# Reshaping a helical minibinder against CheW

Target, the chemotaxis protein CheW from Bacillales: MEENSESGQYVVFSIAEQVYALYIDQVIEIIRMQTITEVPEISFHIAGVINLRGKILPVVHLRKRFAMPGAPFTKKTRIVIVHFEGEQVGLIVDEVRMVTLVHDENIDPAPDMFNYVEQDCFEGFASTENGLVGILHLKRVLLEHIPEGEGGVKA

Starting design, a 68-residue minibinder: SEAEKVEEYLAAFKAIYKFWKKLFEEGFMSEREFRKKVKKLRDRLEDFIEALENGESASEWLRRKRRQ

A model of the two together, with the target as the first chain:
């Protein structure tokens, strides 16, 4: 079936009690936690680096990026390795749930239902069989400081 | 080994610099922000090197910085 109605596959993961997604073409692989070489006080949400088959890449702690309450890593904790402008970056998430198909017409611009994450970090929101999923804007998530409309601390 | 741990930290500093440089080059970070981050990275690297010169291990340096 060839249509202008587009769909894509998304990697779905959880952070705290909310569910997020990234378009699958942005994801290189998903790995279990491994030793992170921490560089303290260099950045609030860069946890450090990992050595992935000889490549040294930075790892972003998404709970810290979004100022969420801290939690210990568990056996479900994963690092989602993503593409970013020819480089690789790891994202620490609480759990990777699934890969699912999302049709573009089921993506809404920005309902007011997600805590912690700033609205401009979303590309949109998808209603799935497993609930509402926030589709992350990867580039904005990777910024430590949003260039325009910086939010500062919100209650 | 201690030598391997030191090399890991040096590689980490380099990788973080490359990540921030890429953000800057792609227009996702202002020049002012980039210079602040690079200065912070350099200051942290100099602190790390000074600690090693004073006989501190990489692990001891990390623990000391975590307590601050």
């Amino acid at each position: 079936m060839e249509e202008n109605s587009e769909s894509g596959q998304y990697v779905v993961f959880s952070i705290a009690e909310q569910v997020y997604a990234l378009y699958i073409d942005q994801v290189i692989e998903i790995i279990r936690m491994q030793t992170i070489t921490e560089v303290p006080e260099i950045s609030f949400h860069i946890a450090g680096v990992i050595n992935l088959r000889g490549k040294i890449l930075p790892v972003v702690h998404l709970r810290k990026r979004f100022a969420m309450p801290g939690a210990p890593f568990t056996k479900k904790t994963r690092i989602v390795i993503v593409h970013f402008e020819g480089e690789q970056v790891g994202l620490i998430v609480d759990e990777v749930r699934m890969v699912t198909l999302v049709h573009d017409e089921n993506i809404d611009p920005a309902p007011d239902m997600f805590n912690y994450v700033e609205q401009d970090c979303f590309e949109g929101f998808a209603s799935t069989e497993n609930g509402l999923v926030g589709i992350l804007h990867l580039k904005r998530v990777l910024l430590e400081h949003i260039p325009e409309g910086e939010g500062g601390v919100k209650a | 080994s201690e030598a391997e741990k030191v090399e890991e930290y040096l590689a980490a500093f380099k990788a973080i610099y490359k990540f921030w440089k890429k953000l800057f080059e792609e227009g996702f970070m202002s020049e002012r922000e980039f210079r602040k981050k690079v200065k912070k990275l350099r200051d942290r690297l100099e602190d790390f090197i000074e600690a090693l010169e004073n006989g501190e291990s990489a692990s001891e340096w990390l623990r000391r910085k975590r307590r601050q």

The site on CheW has a nonpolar floor that includes I46, V49, I56, P58, F84 and V89. Around it lie a loop from T37 to S43, the acidic pair E85 and E87, and a stretch from K139 to H145. Binder helix 1 lies across the floor, with F19 among the hydrophobic side chains. The following binder loop and helix 2 reach the edges of the site, while helix 3 sits against target E38 and P40.

All structures and binding outcomes here are computational estimates, and none has been measured. Each design is made from the running best and compared with it.

## Helix 1 and the rim of the site

E8I, early in helix 1, is computed to be unfavorable. The glutamate only grazes target T37, whereas isoleucine rests against it. Further along, binder L23 gains target L142 and binder F28 loses target F84. The added nonpolar contact brings no net benefit, perhaps because this edge position is exposed enough to suit a charged side chain.

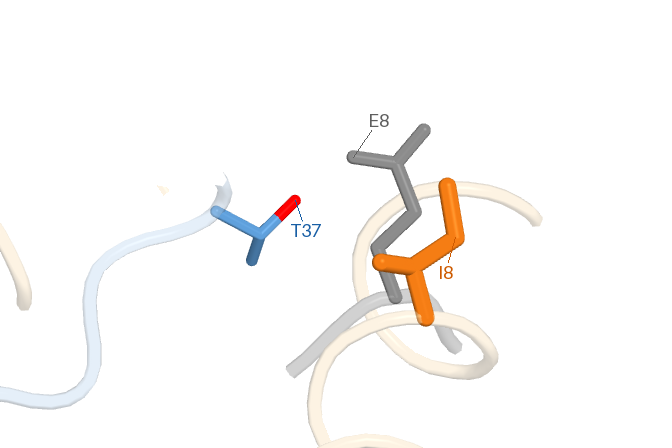
E8I beside target T37, with the old side chain in gray, the new one in orange and the target in blue. The close-ups each come from a single predicted structure, whose polar contacts are dashed; only those that persist from model to model count as bonds in the text.

K22H/E33D is predicted to bind more weakly. In helix 1, K22 stretches along target F84, E85 and E87; histidine hydrogen-bonds to the E85 backbone but gives up F84 and E87. In helix 2, the shorter D33 no longer reaches target H145. Lost reach is a plausible cost at either position, and the starting design remains the running best.

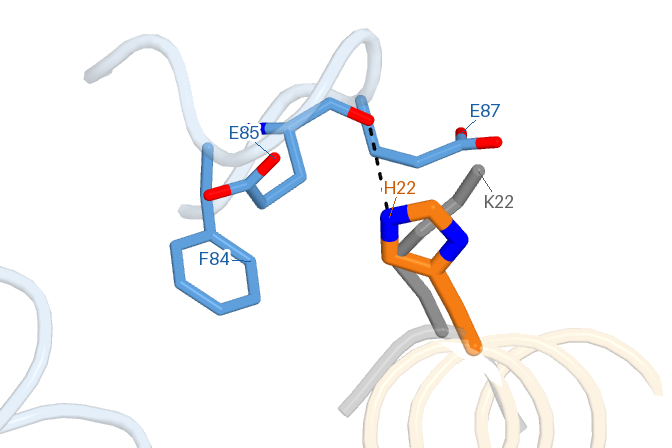
K22H with target F84, E85 and E87.

With I16Y/K65L, the prediction is about level, and neither swap is kept. Tyrosine retains the helix 1 contacts with target V39 and V49, adds I42, I46 and G48, and hydrogen-bonds to the V39 backbone. Leucine in helix 3 touches target P40, as lysine does. However, binder A15 loses target I56 and binder F28 loses target F84, so gains and losses may cancel.

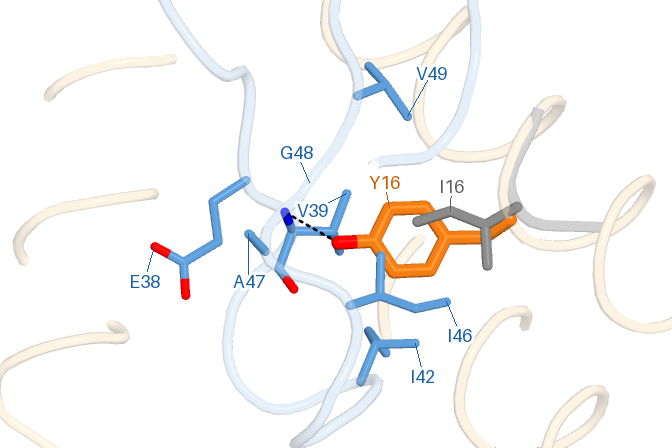
I16Y among target V39, I42, I46, G48 and V49.

## Along the target's T37 to S43 loop

L62K, in helix 3, is predicted to be harmless but no help, so leucine stays. Both side chains lie against target E38 and P40. The hydrocarbon stem of lysine can apparently stand in for leucine, and its charge forms no salt bridge with E38.

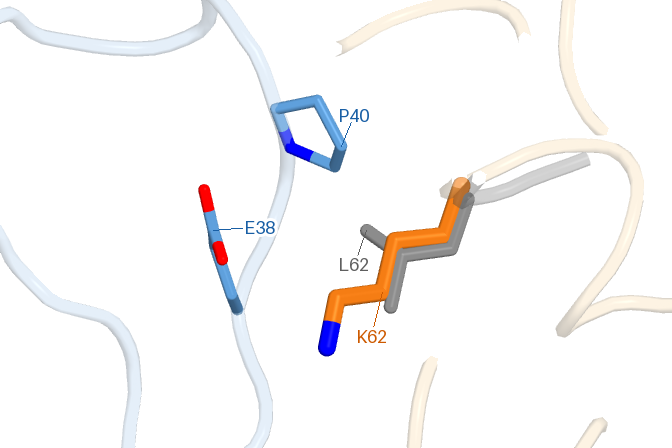
L62K next to target E38 and P40.

Y9Q comes out ahead in the prediction and becomes the running best. This helix 1 tyrosine leans on target T37, while glutamine hydrogen-bonds to the backbone of target E38. Loops often leave backbone groups available, and a flexible amide is a likely match for one. Binder A12 also gains target T37 and binder K22 bonds to the target E85 backbone, although binder E33 lets go of target H145.

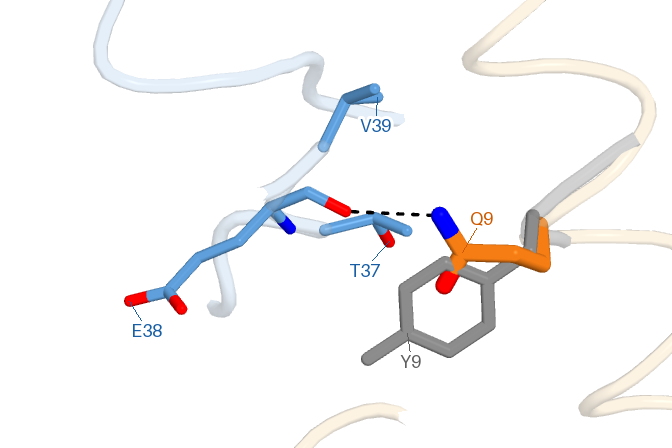
Y9Q alongside target T37, E38 and V39.

R44K, in helix 2, makes little computed difference and is not carried forward. Arginine hydrogen-bonds to the target P40 backbone, lies against E41 and I42, and forms a salt bridge with E41. Lysine keeps only the salt bridge, which suggests that the other arginine contacts add little overall.

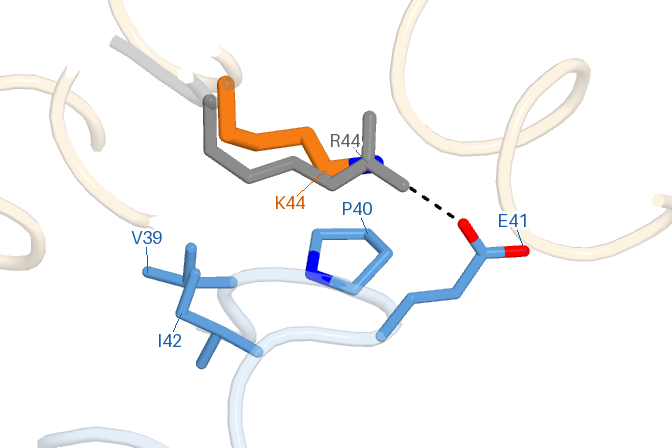
R44K near target P40, E41 and I42.

## The binder's loop and its flanking helices

F28V/R44G is computed to be favorable, and both swaps enter the running best. In the binder loop, valine keeps target K139 and L143 but releases F84, which binder E26 now touches. Glycine removes the contacts at position 44, and binder K65 takes up a salt bridge with target E41. That replacement may soften the loss of arginine, but the contacts do not clearly explain the gain, and neither swap can be credited alone.

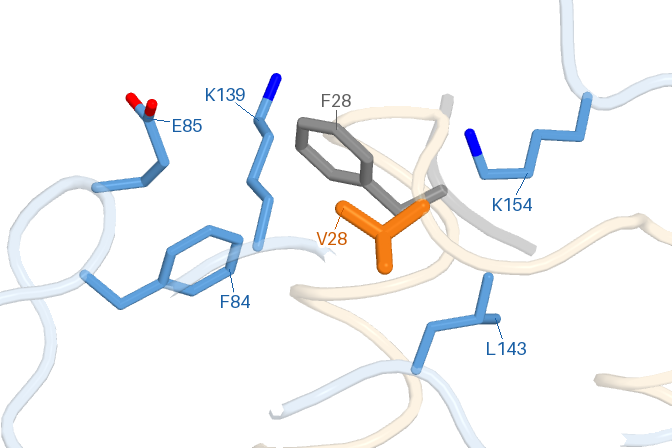
F28V with target F84, K139 and L143.

A12W/L23F comes out far behind in the prediction, with no reliable placement of the binder on CheW. Both positions are in helix 1: in the running best, A12 sits close against target T37 and V49, and L23 meets target F84. Tryptophan probably cannot fit the space of a methyl group, though the larger ring at position 23 may also contribute.

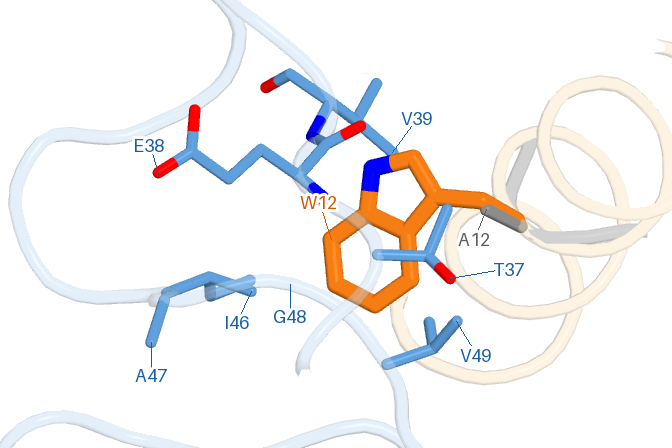
A12W laid onto the earlier design's pose, near target T37, V39, G48 and V49.

The helix 2 pair R32A/K37R is predicted to be harmful. Binder position 32 has no lasting target contact before or after. At position 37, arginine preserves the salt bridge to target E144 but loses the close fit that lysine makes against that residue. Side-chain shape may matter here as well as charge, or removing R32 may reduce attraction to this acidic region.

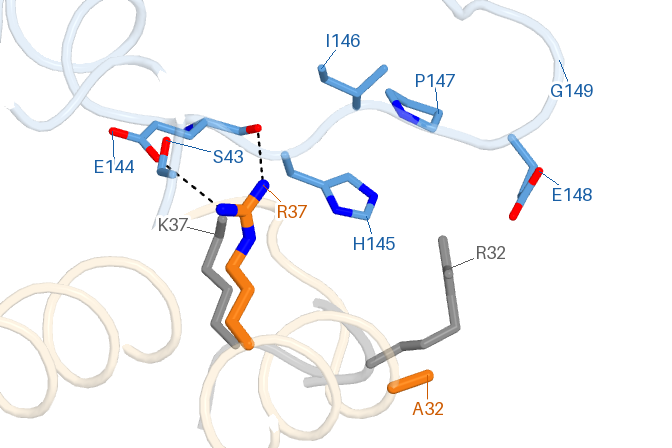
K37R and R32A with target S43 and the stretch from E144 to G149.

A12M/E26V is computed to be strongly unfavorable, and the binder again has no trustworthy bound position. Methionine lengthens the side chain facing target T37 and V49, while valine replaces a helix 1 glutamate lying against target F84 and E85. Both designs that enlarge A12 fare badly, which points to crowding, although each carries a second swap. Valine's low helix propensity could add to the cost.

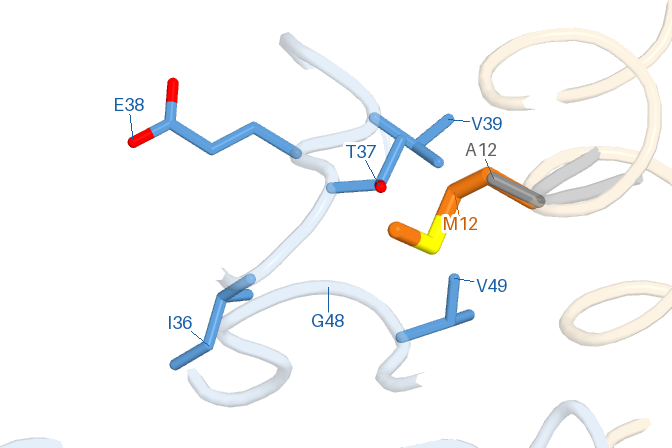
A12M overlaid on the earlier design's pose, beside target T37, V39, G48 and V49.

## Where helices 1 and 2 face the target loop

F13Y/W20Y is predicted to bind more tightly and is carried forward. Binder position 13 touches target V39 with either ring. At position 20, tryptophan lies against target I42 and I46; tyrosine keeps I46 and hydrogen-bonds to both the side chain and backbone of S43. Binder K37 also bonds to that serine, and binder I16 and L62 gain target V39 and E38, respectively. The polar network around S43 is a plausible source of the gain, though the two swaps are not separated.

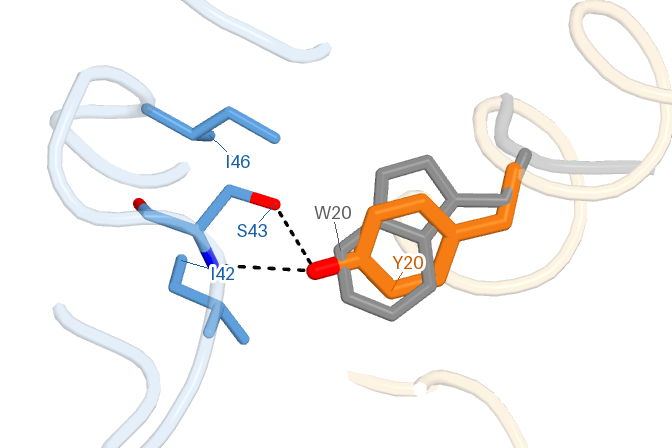
W20Y with target I42, S43 and I46.

For Q9T/K40R, the computed effect is unfavorable. Threonine loses the hydrogen bond to the target E38 backbone, and binder I16 slips away from target V39. Binder position 40, in helix 2, only brushes target E41 as either lysine or arginine. Together with Y9Q, this suggests that position 9 needs a polar group with the reach and flexibility of glutamine.

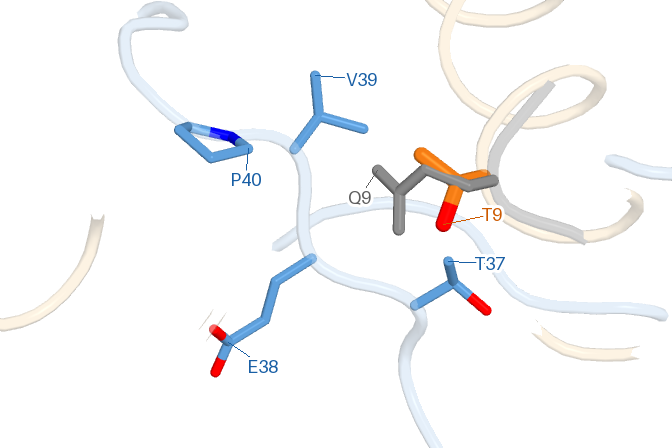
Q9T beside target T37, E38, V39 and P40.

## Around target F84 and the K139 to E144 stretch

L23I/K65F is predicted to bind more weakly. Binder L23 touches target F84 and L142, whereas isoleucine, branched closer to the backbone, meets L143 instead. Nearby, binder E26 loses target F84 and its backbone hydrogen bond to target K139. Phenylalanine at position 65 keeps target P40 but cannot form the salt bridge with E41. Either change could account for the setback.

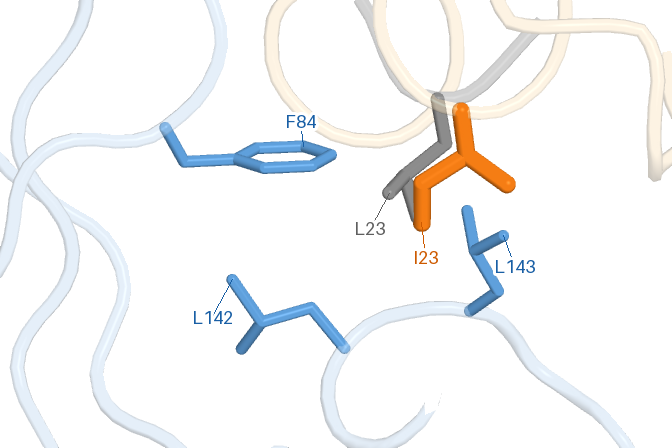
L23I among target F84, L142 and L143.

K22Q/L23F falls far behind in the prediction. Glutamine stays against target F84 and E85 but loses E87 and the bond to the E85 backbone, and it removes a positive charge beside these acids. Phenylalanine keeps the leucine contacts and adds target L143, yet binder E26 again loses target F84 and its backbone bond to K139. The ring may push its neighbors out of place. Both designs containing L23F fare very poorly, though neither tests it alone.

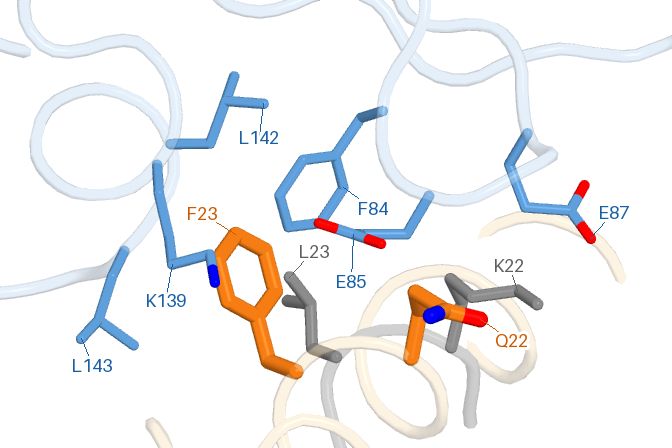
K22Q and L23F with target F84, E85, E87, K139, L142 and L143.

E26S/V28L is predicted to be helpful and becomes the running best. Serine removes a negative charge close to target E85, at the price of the salt bridge and backbone bond to K139. Leucine keeps target K139 and L143 and reaches F84, while its backbone hydrogen-bonds to the backbone of E144. Binder M29 also settles against target E144. Reduced repulsion and a better seated loop may both contribute.

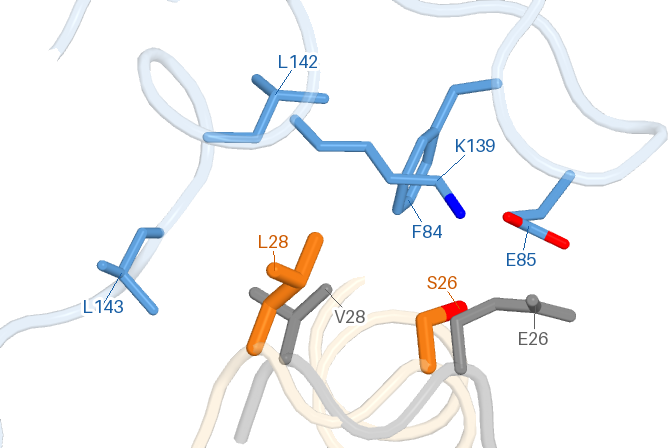
V28L and E26S beside target F84, E85, K139 and L143.

F19I/K37Y is computed to be highly unfavorable and is dropped. At the center of the site, isoleucine keeps target P58, F84 and V89 but trades I46 for E87. Tyrosine at binder position 37 hydrogen-bonds to target E144, without the salt bridge or the bond to S43 that lysine makes. Binder Y20 also loses its bond to the target S43 backbone. New contacts along helix 1 do not compensate, possibly because the hydrophobic center and the polar network are disturbed together.

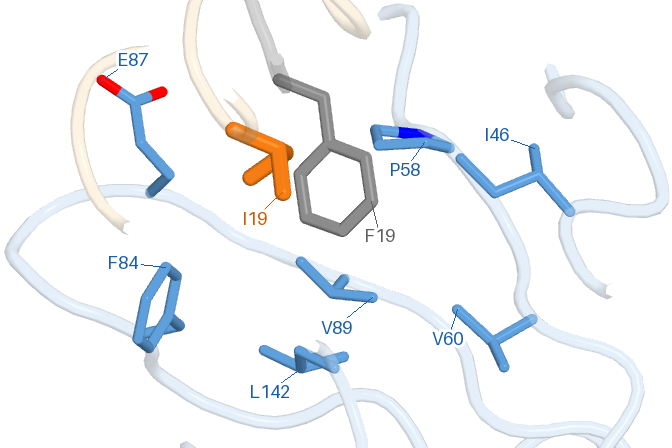
F19I surrounded by target I46, P58, F84, E87 and V89.

## The interface as a whole

The best design overall is the one produced by E26S/V28L. It carries Y9Q/F13Y/W20Y/E26S/F28L/R44G relative to the start and comes out far ahead of it in the prediction, with a confidently modelled interface.

Final sequence: SEAEKVEEQLAAYKAIYKFYKKLFESGLMSEREFRKKVKKLRDGLEDFIEALENGESASEWLRRKRRQ

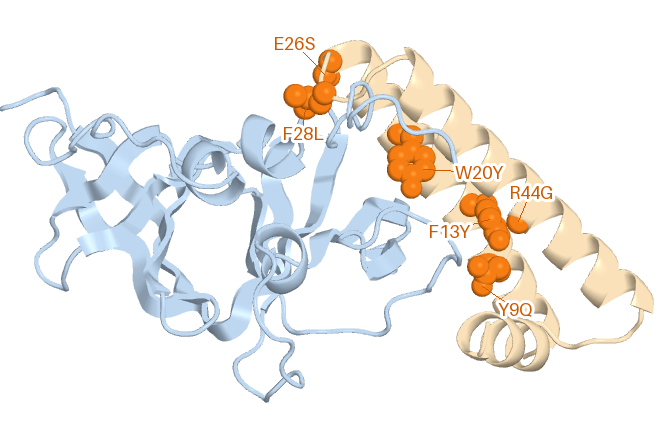
The final complex, with CheW in pale blue, the binder in pale orange and the side chains that differ from the start as orange spheres.

The predictions favor a helix whose nonpolar side chains are sized to CheW's floor. On the binder, that means a small A12 against target T37 and V49, an aromatic F19 spanning target I46, P58, F84 and V89, and leucines at 23 and 28 covering target F84, L142 and L143. Binder W61, L62 and K65 cover target P40, and position 62 also accepts lysine.

Around that center, the predictions favor polar groups that reach the target's loops. Binder Q9, bonded to the target E38 backbone, is the one gain traced to a single swap. Paired swaps support binder Y20 and K37 at target S43, lysines at 22 and 37 facing target E85, E87 and E144, and a small neutral residue at 26. Binder position 44 can do without a side chain.

The changes to avoid, mostly inferred from paired swaps, are bulk at binder position 12, a ring or early branching at 23, loss of the ring at 19, a shorter side chain at 9, and replacement of the lysines at 22 and 37. Extra contact at one position is not enough to improve predicted binding, and it needs to be weighed against what the rest of the interface loses.